Designing a minibinder for a GNAT family acetyltransferase

This site on a GNAT family acetyltransferase poses a mixed chemical problem. A tryptophan and several aliphatic side chains lie among glutamates, arginines and histidines, so a binder must cover greasy surface while accommodating polar groups that would otherwise face water.

The target sequence is: MDLVVRGVRGGDVEWVAELKAAVMRGDLERLGRYEHHRARQLVRDSFGGEHSRVIEADGEAVGSFTARPGEGGLVLEHFYLAAAHQGRGIGTRVLEEVLARADAERVAVRLTVLRGSAARRLYERYGFTVEAEDEVDVRMVRAAVR

The starting binder, 94 residues long, is: MSESELESSILDLLQRAFERARRKGPASLEFARIFLEALVDQAEDEEADGEDFERMFRAFAEFAGLSPESADRLREFLLARHGETLEQFLERFA

Structure prediction before any mutation:
Amino acid sequence: MDLVVRGVRGGDVEWVAELKAAVMRGDLERLGRYEHHRARQLVRDSFGGEHSRVIEADGEAVGSFTARPGEGGLVLEHFYLAAAHQGRGIGTRVLEEVLARADAERVAVRLTVLRGSAARRLYERYGFTVEAEDEVDVRMVRAAVR
Amino acid sequence: MSESELESSILDLLQRAFERARRKGPASLEFARIFLEALVDQAEDEEADGEDFERMFRAFAEFAGLSPESADRLREFLLARHGETLEQFLERFA
Repeated sequence: MDLVVRGVRGGDVEWVAELKAAVMRGDLERLGRYEHHRARQLVRDSFGGEHSRVIEADGEAVGSFTARPGEGGLVLEHFYLAAAHQGRGIGTRVLEEVLARADAERVAVRLTVLRGSAARRLYERYGFTVEAEDEVDVRMVRAAVR
Repeated sequence: MSESELESSILDLLQRAFERARRKGPASLEFARIFLEALVDQAEDEEADGEDFERMFRAFAEFAGLSPESADRLREFLLARHGETLEQFLERFA
């Protein structure tokens, strides 16, 4: 499997917005926070800048992420994968690349998951710990390496 | 054109669009399904924002490679609330 990370092209924002809505709907509904417009609008507002990326597997767009400077380090956001490609190690390979960049820059990495999200276990395996938590969000940080 | 002929025309254009997505790969097919399902839901929601529907529809038409004529026909078919027909179509790609 050939993984390529590329910049955002025309049209990418829309399928990423729909992908987010689809993959997060169950968790958002469980939390009482799913609303059609809002589920998509955050992606439309903030995905697609110079730090946003599309993940391709064997030439097919399969997911997205943003790794931007912020909060004194890197902020990882908009990290979504098509269900057809989950469980194949794509998420871990992308996360490892982001963490390698953070290590080279000697900065922390921060992200947010929904409370109860299965993704939390992946991040904990890679050294993320909970920094703050409320009814909806769990904010996680991986400390800068020396 | 009869209602049956219109319905058959719409199902045929969707079949071709979904087969193109399938040839690209399983994620592309998944995205096509996600788009159409969301459009059906939005078209049938009386409180839905019409601008959201139009934005989503334009994105789907571009993603699926629909000609302007095919896109116009599908758009009108969706807005005429043929959800059951389209849900049955989606089940074939489950």

The binder meets the site with its second and third helices. Each variant is made from the best design so far, the incumbent, and compared with it. Every verdict on binding comes from a prediction, with structures and outcomes alike computed rather than measured.

What does D52S do in the binder's third helix? Predicted affinity is much lower. D52 rests against the target's H37, hydrogen-bonds to it and forms a salt bridge with target R44. The variant cannot be placed reliably on the target, so the lost charge is only a plausible cause.

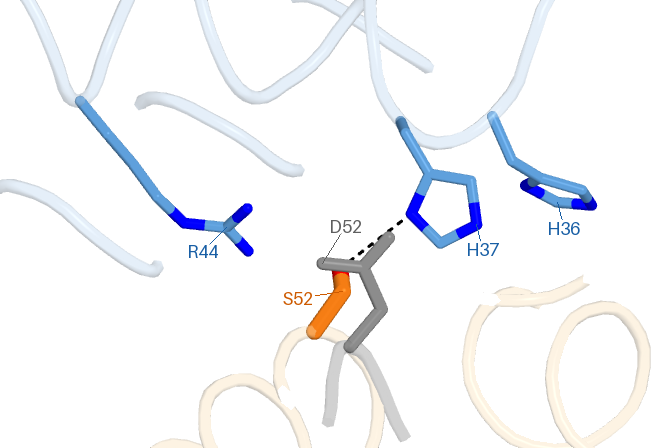
D52S is shown with the old side chain in gray, the new one in orange and target H36, H37 and R44 in blue. Throughout, dashed lines are the polar contacts of just the one model drawn; only those that persist from model to model count as bonds in the text.

How does D41E fare in the second helix? It gives higher predicted affinity and becomes the incumbent. Both acids form a salt bridge with target R25. Glutamate is one methylene longer, which may let it meet the arginine with less strain.

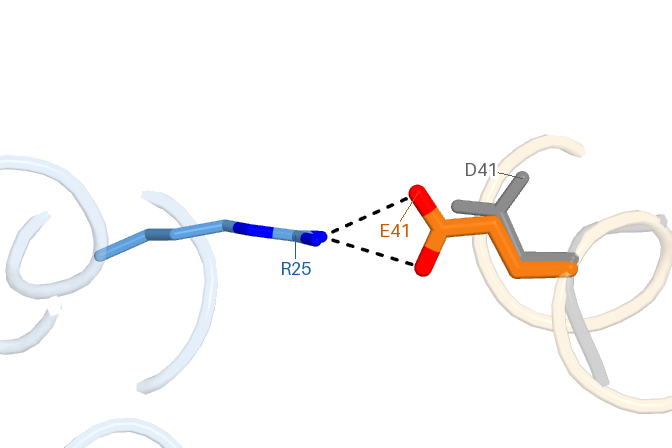
D41E is shown beside target R25.

What if E41R then reverses that charge? Predicted affinity is far lower, and E41 stays. The arginine hydrogen-bonds to target H36, but it puts a positive charge beside target R25 where the salt bridge was, and binder Q42 loses its hold on H36. Repulsion probably outweighs the new bond.

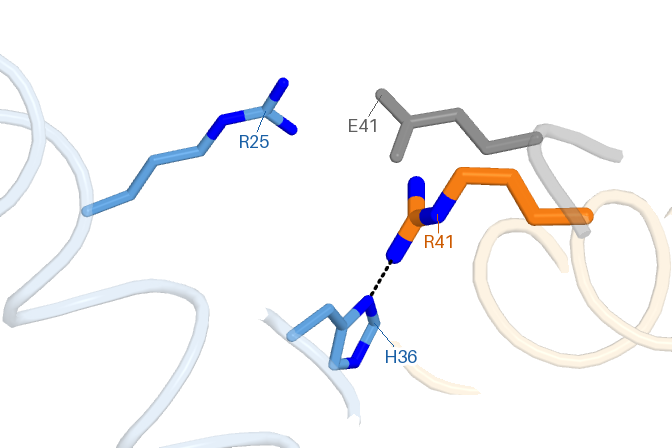
E41R is shown with target R25 and H36.

What comes of D52S/R55Q in the third helix? The pair has much lower predicted affinity. S52 keeps a hydrogen bond to target H37 but loses the salt bridge to R44. Q55 removes a positive charge from near that arginine, yet gives up the salt bridge and packing with target E14. Either lost ion pair could contribute.

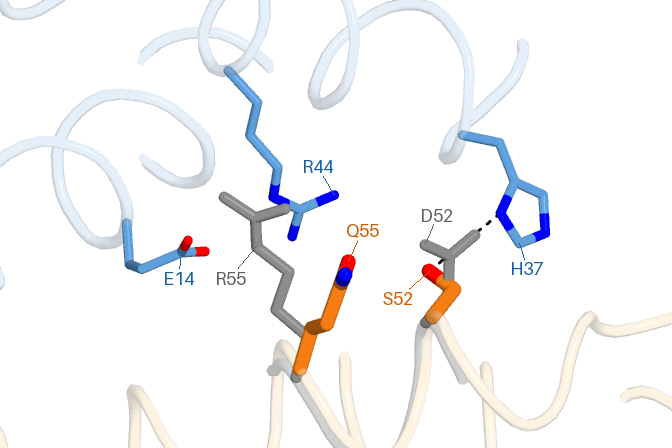
D52S/R55Q is shown with target E14, H37 and R44.

How does the same helix take M56D? Predicted affinity ends up far lower. Methionine lies against target H36, whereas aspartate pairs with target R44 and sits close to the negative E18. The salt bridges from binder D52 and R55 both disappear, suggesting that the added acid upsets the existing charge network.

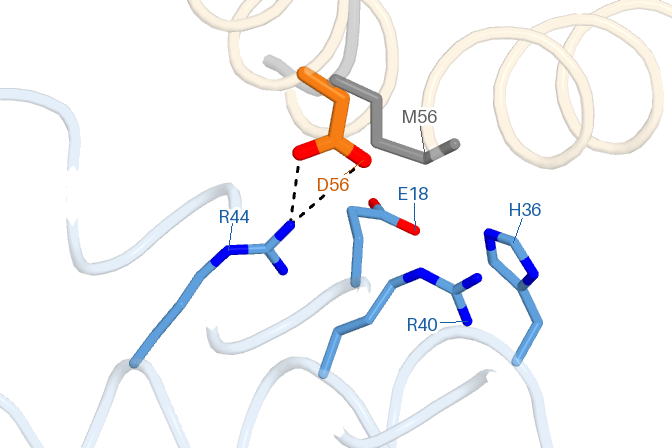
M56D is shown among target E18, H36, R40 and R44.

What happens with F31Y/E41R in the second helix? The result is much lower predicted affinity, with no dependable model of the complex. In the incumbent, F31 nestles among target W15, L19, A61, V62 and A82, while E41 pairs with target R25. E41R alone causes a large drop, so the tyrosine need not be responsible.

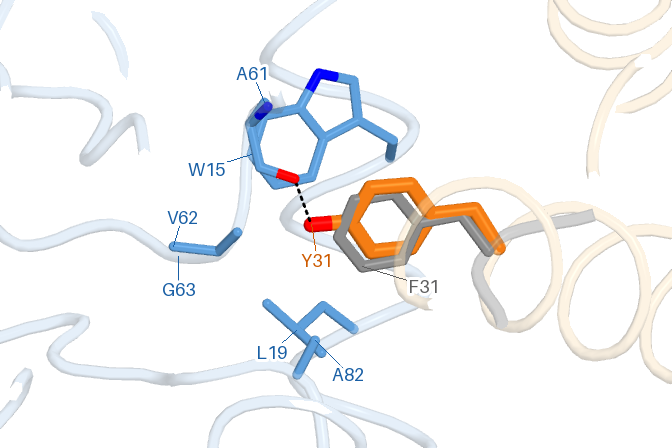
F31Y is shown with target W15, L19, A61, V62 and A82.

What is the effect of P26L, at the start of the second helix? Predicted affinity is far lower. Proline sits against target A84 and H85, and the leucine variant has no trustworthy bound position. Proline's compact, rigid ring may both fit this target loop and shape the start of the helix.

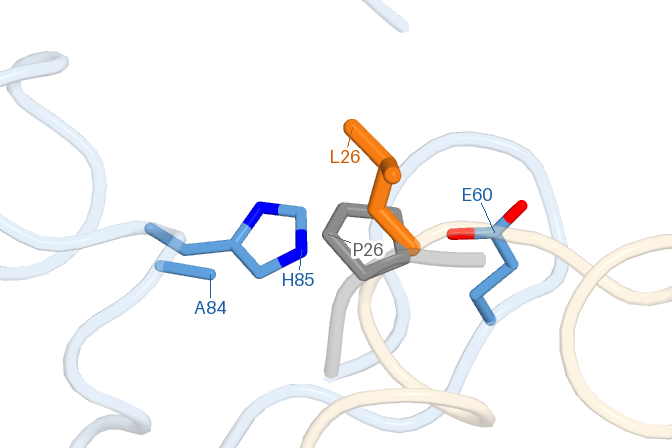
P26L is shown near target E60, A84 and H85.

And F35L, further along that helix? This variant also has much lower predicted affinity. F35 covers target E14, W15 and E18. The variant's placement is uncertain, but leucine probably cannot replace the broad face of the aromatic ring.

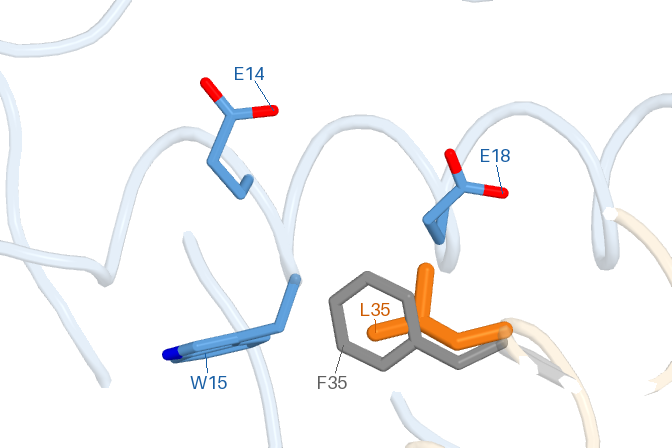
F35L, laid onto the earlier design's pose, is shown with target E14, W15 and E18.

Where does M56T lead? Predicted affinity is higher, and the mutation joins D41E in the incumbent. Methionine's packing against target H36 gives way to a hydrogen bond with target E18. A neutral hydroxyl can donate to that carboxylate, which may explain why threonine suits a spot where aspartate does not.

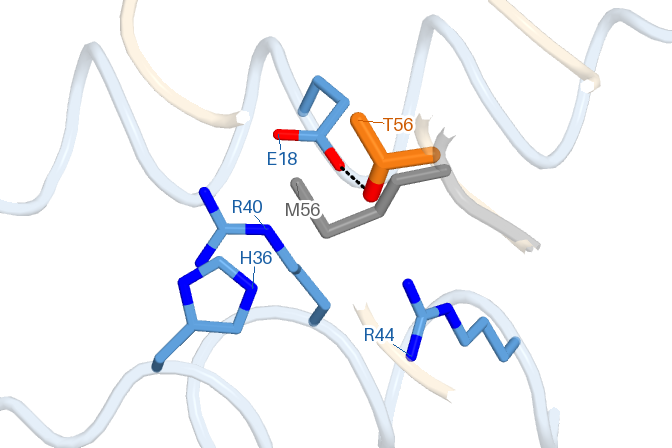
M56T is shown among target E18, H36, R40 and R44.

What does G25F do in the loop before the second helix? It leaves predicted affinity far lower. Glycine only grazes target E60, and no reliable arrangement emerges for the variant. The turn may depend on glycine's backbone freedom or lack room for a side chain.

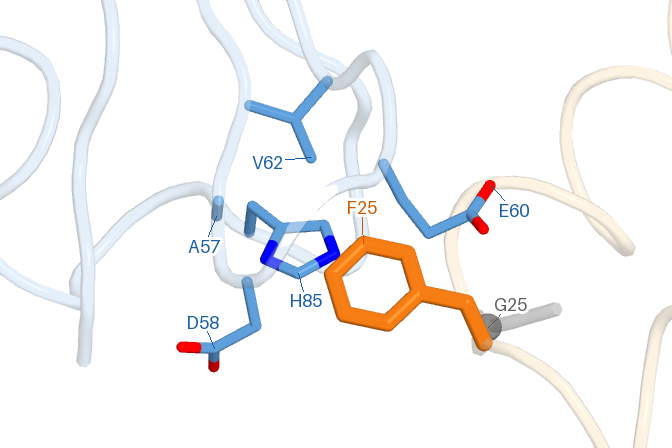
G25F is shown with target A57, D58, E60, V62 and H85.

How does F31Y behave by itself? Predicted affinity is about the same, so the incumbent keeps F31. Tyrosine retains the packing with target W15, L19, A61 and A82, loses V62 and adds a hydrogen bond to the A61 backbone. That bond may only repay the cost of taking the hydroxyl out of water. This also points to E41R as the likely trouble in the earlier pair.

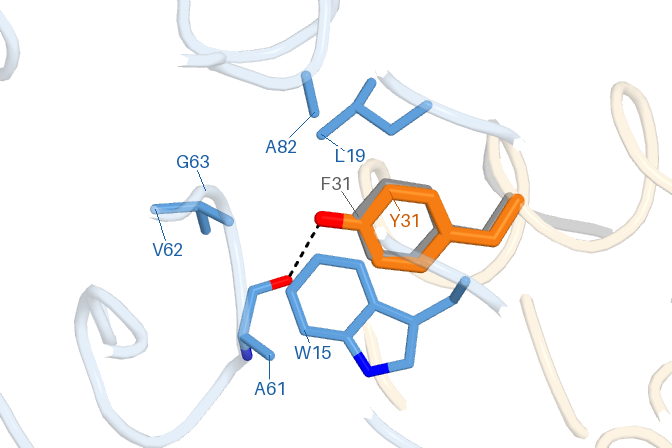
F31Y is shown against target W15, L19, A61, V62 and A82.

What about G25N in the binder's loop? Much lower predicted affinity follows. Asparagine and its neighbour K24 now press against target E60, but binder A27 loses its packing and backbone hydrogen bond there, and P26 slips off target A84. As with phenylalanine, a side chain at this position seems to disturb the start of the helix.

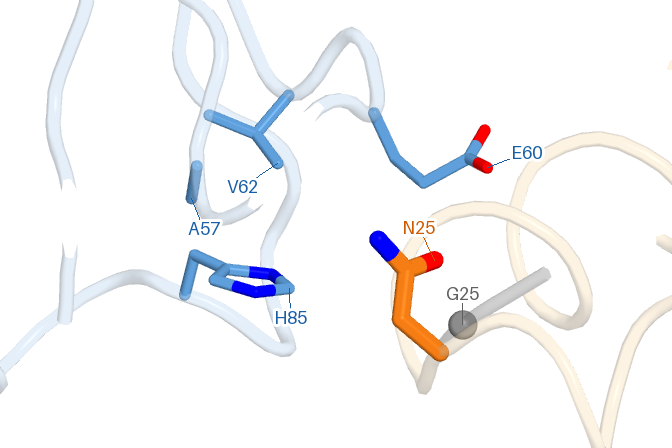
G25N is shown with target A57, E60, V62 and H85.

How does E30I change things in the second helix? Predicted affinity is lower. Glutamate lies against target A82 and A83 and hydrogen-bonds to the backbone of A83 and A84. Isoleucine still touches that loop, but its side chain cannot accept hydrogen bonds, which probably accounts for the loss.

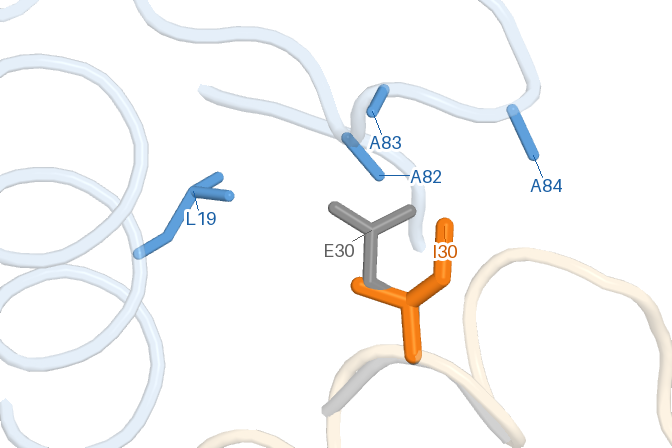
E30I is shown with target L19, A82, A83 and A84.

What results from F31I/A59G, which alters both contacting helices? The pair has higher predicted affinity, and both mutations are carried forward. I31 keeps only target W15 from the ring's partners, and G59 just brushes target E14, where alanine was packed. Meanwhile binder F35 settles against E14, and T56 adds packing with target E18 and a hydrogen bond to R44. Smaller side chains may let the helices seat differently, though neither mutation can be credited alone.

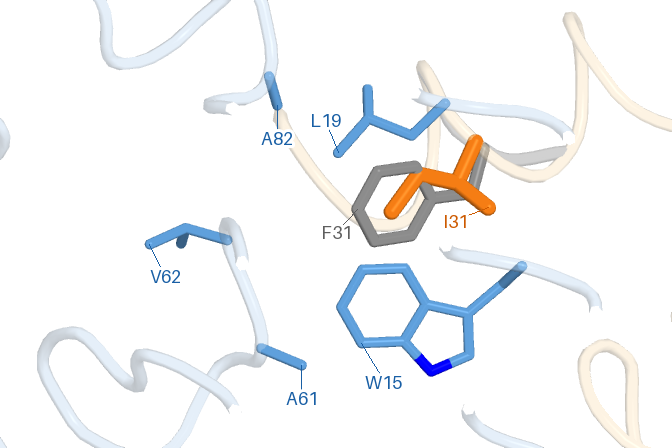
F31I is shown with target W15, L19, A61, V62 and A82.

How does F35L fare in this new background? Predicted affinity is lower, though the drop is less severe than before. Leucine reaches target W15 and E18 but not E14, and binder P26 loses touch with target H85. The wider reach of phenylalanine again appears useful.

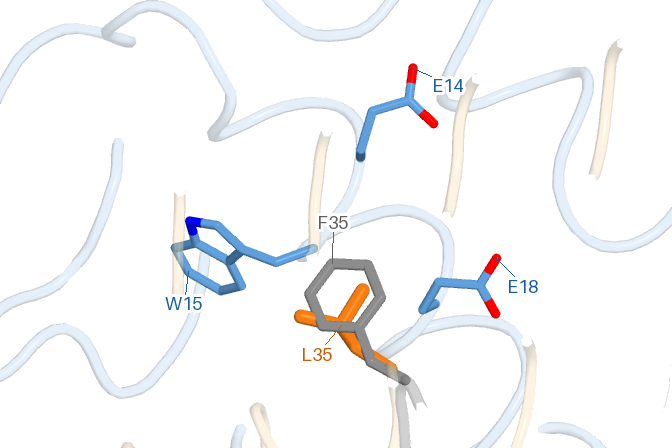
F35L is shown beside target E14, W15 and E18.

What does K24H/I34L do, across the first and second helices? Predicted affinity is essentially unchanged, and neither mutation is kept. Histidine, like lysine, only skims the target near E60. Leucine preserves isoleucine's packing with target E18 and A22 and adds L19, so it seems to do much the same job.

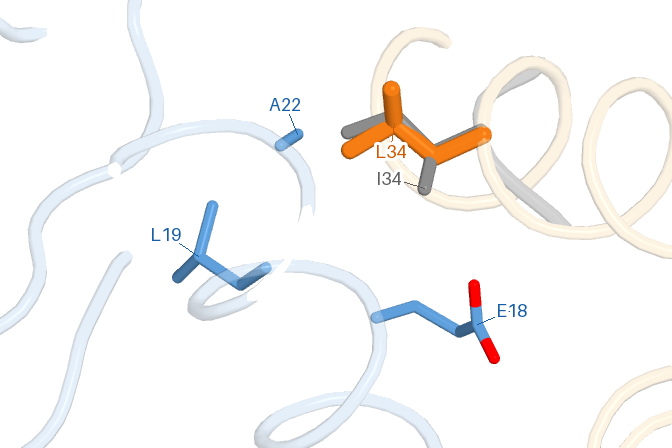
I34L is shown with target E18, L19 and A22.

What follows from I31T/E41D in the second helix? Together they give far lower predicted affinity. Threonine hardly reaches target W15, and binder F63, which lies against that tryptophan in the incumbent, loses its contact too. D41 still pairs with target R25 but undoes an earlier gain. Poorer cover of W15 and the shorter acid may both contribute.

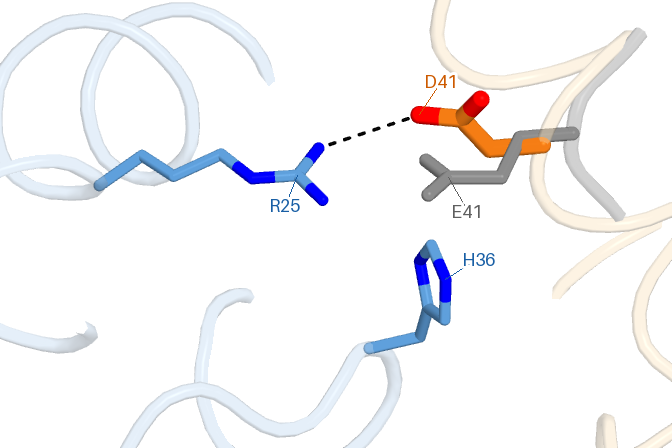
E41D is shown near target R25 and H36.

What if F35L/F63D replaces a ring on each contacting helix? Predicted affinity comes out lower. L35 again misses target E14, and D63 leaves target W15 without finding a lasting partner. The drop resembles that of F35L alone, so a separate cost for F63D is not established.

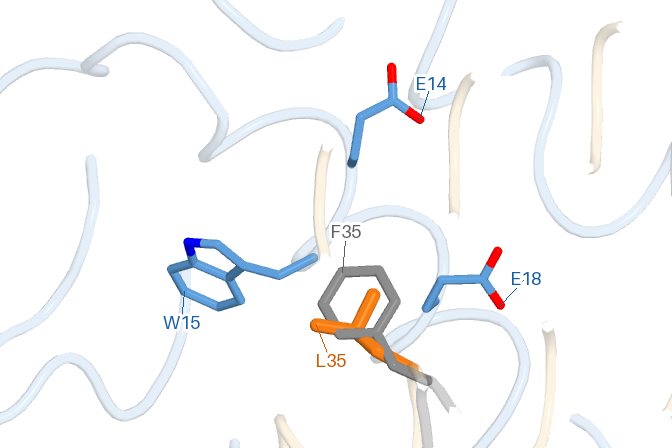
F35L is shown with target E14, W15 and E18.

And how does F35L/D52E compare with the incumbent? Its predicted affinity is much lower. L35 loses target E14, and binder P26 loses target H85, as with F35L alone. E52 keeps aspartate's contacts, adding a hydrogen bond to target H36 and packing with R44. The steeper drop suggests that the longer acid is costly here, although its contacts do not explain why.

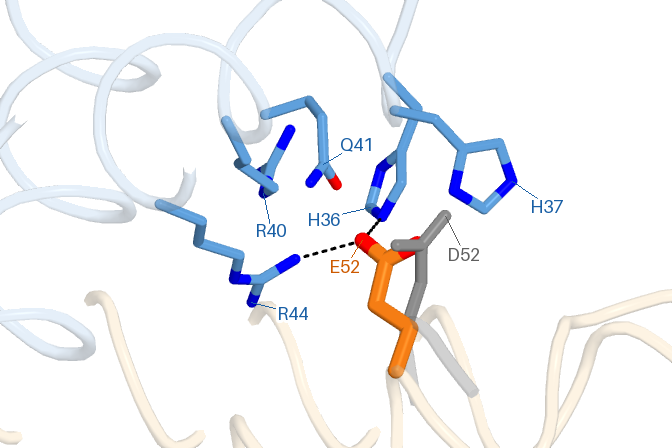
D52E is shown among target H36, H37, R40, Q41 and R44.

The best design overall is D41E/M56T/F31I/A59G, with a confidently modelled interface and much higher predicted affinity than the start.

Its sequence is: MSESELESSILDLLQRAFERARRKGPASLEIARIFLEALVEQAEDEEADGEDFERTFRGFAEFAGLSPESADRLREFLLARHGETLEQFLERFA

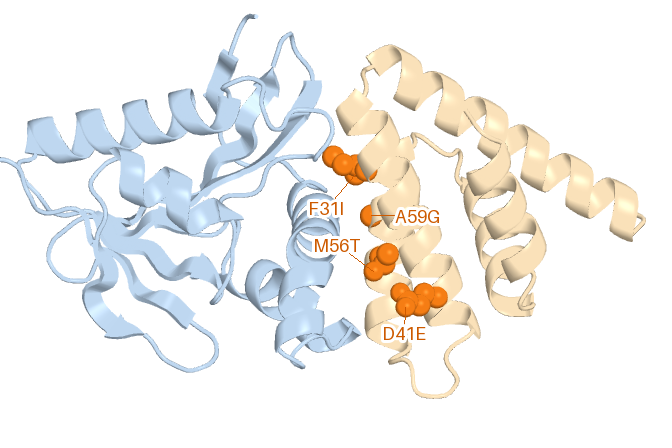
The whole final complex is shown with the target in pale blue, the binder in pale orange and the side chains that differ from the start as orange spheres.

Against this target, the predictions favor a nonpolar centre flanked by well-matched polar groups. At the centre, the binder does best with aromatic F35 over target E14, W15 and E18, an aliphatic residue at 34, and a side chain at 31 that packs against W15, as F63 also does. Isoleucine at 31 is favored in combination with glycine at 59. At one edge, binder G25 and P26 appear to position A27 and S28 for hydrogen bonds with target E60, while binder E30 holds the backbone of target A83 and A84.

Across the charged surface, the predictions favor glutamate at 41 for target R25, aspartate at 52 for target H37 and R44, and a small neutral hydroxyl at 56 for target E18 and R44. Binder R55 pairs with target E14, though it is never tested alone. The changes to avoid are a positive charge at 41, an acid at 56, a side chain at 25, leucine at 26 or 35, and a nonpolar residue at 30. An added contact is no guarantee of higher predicted affinity, especially when neighbouring residues lose theirs.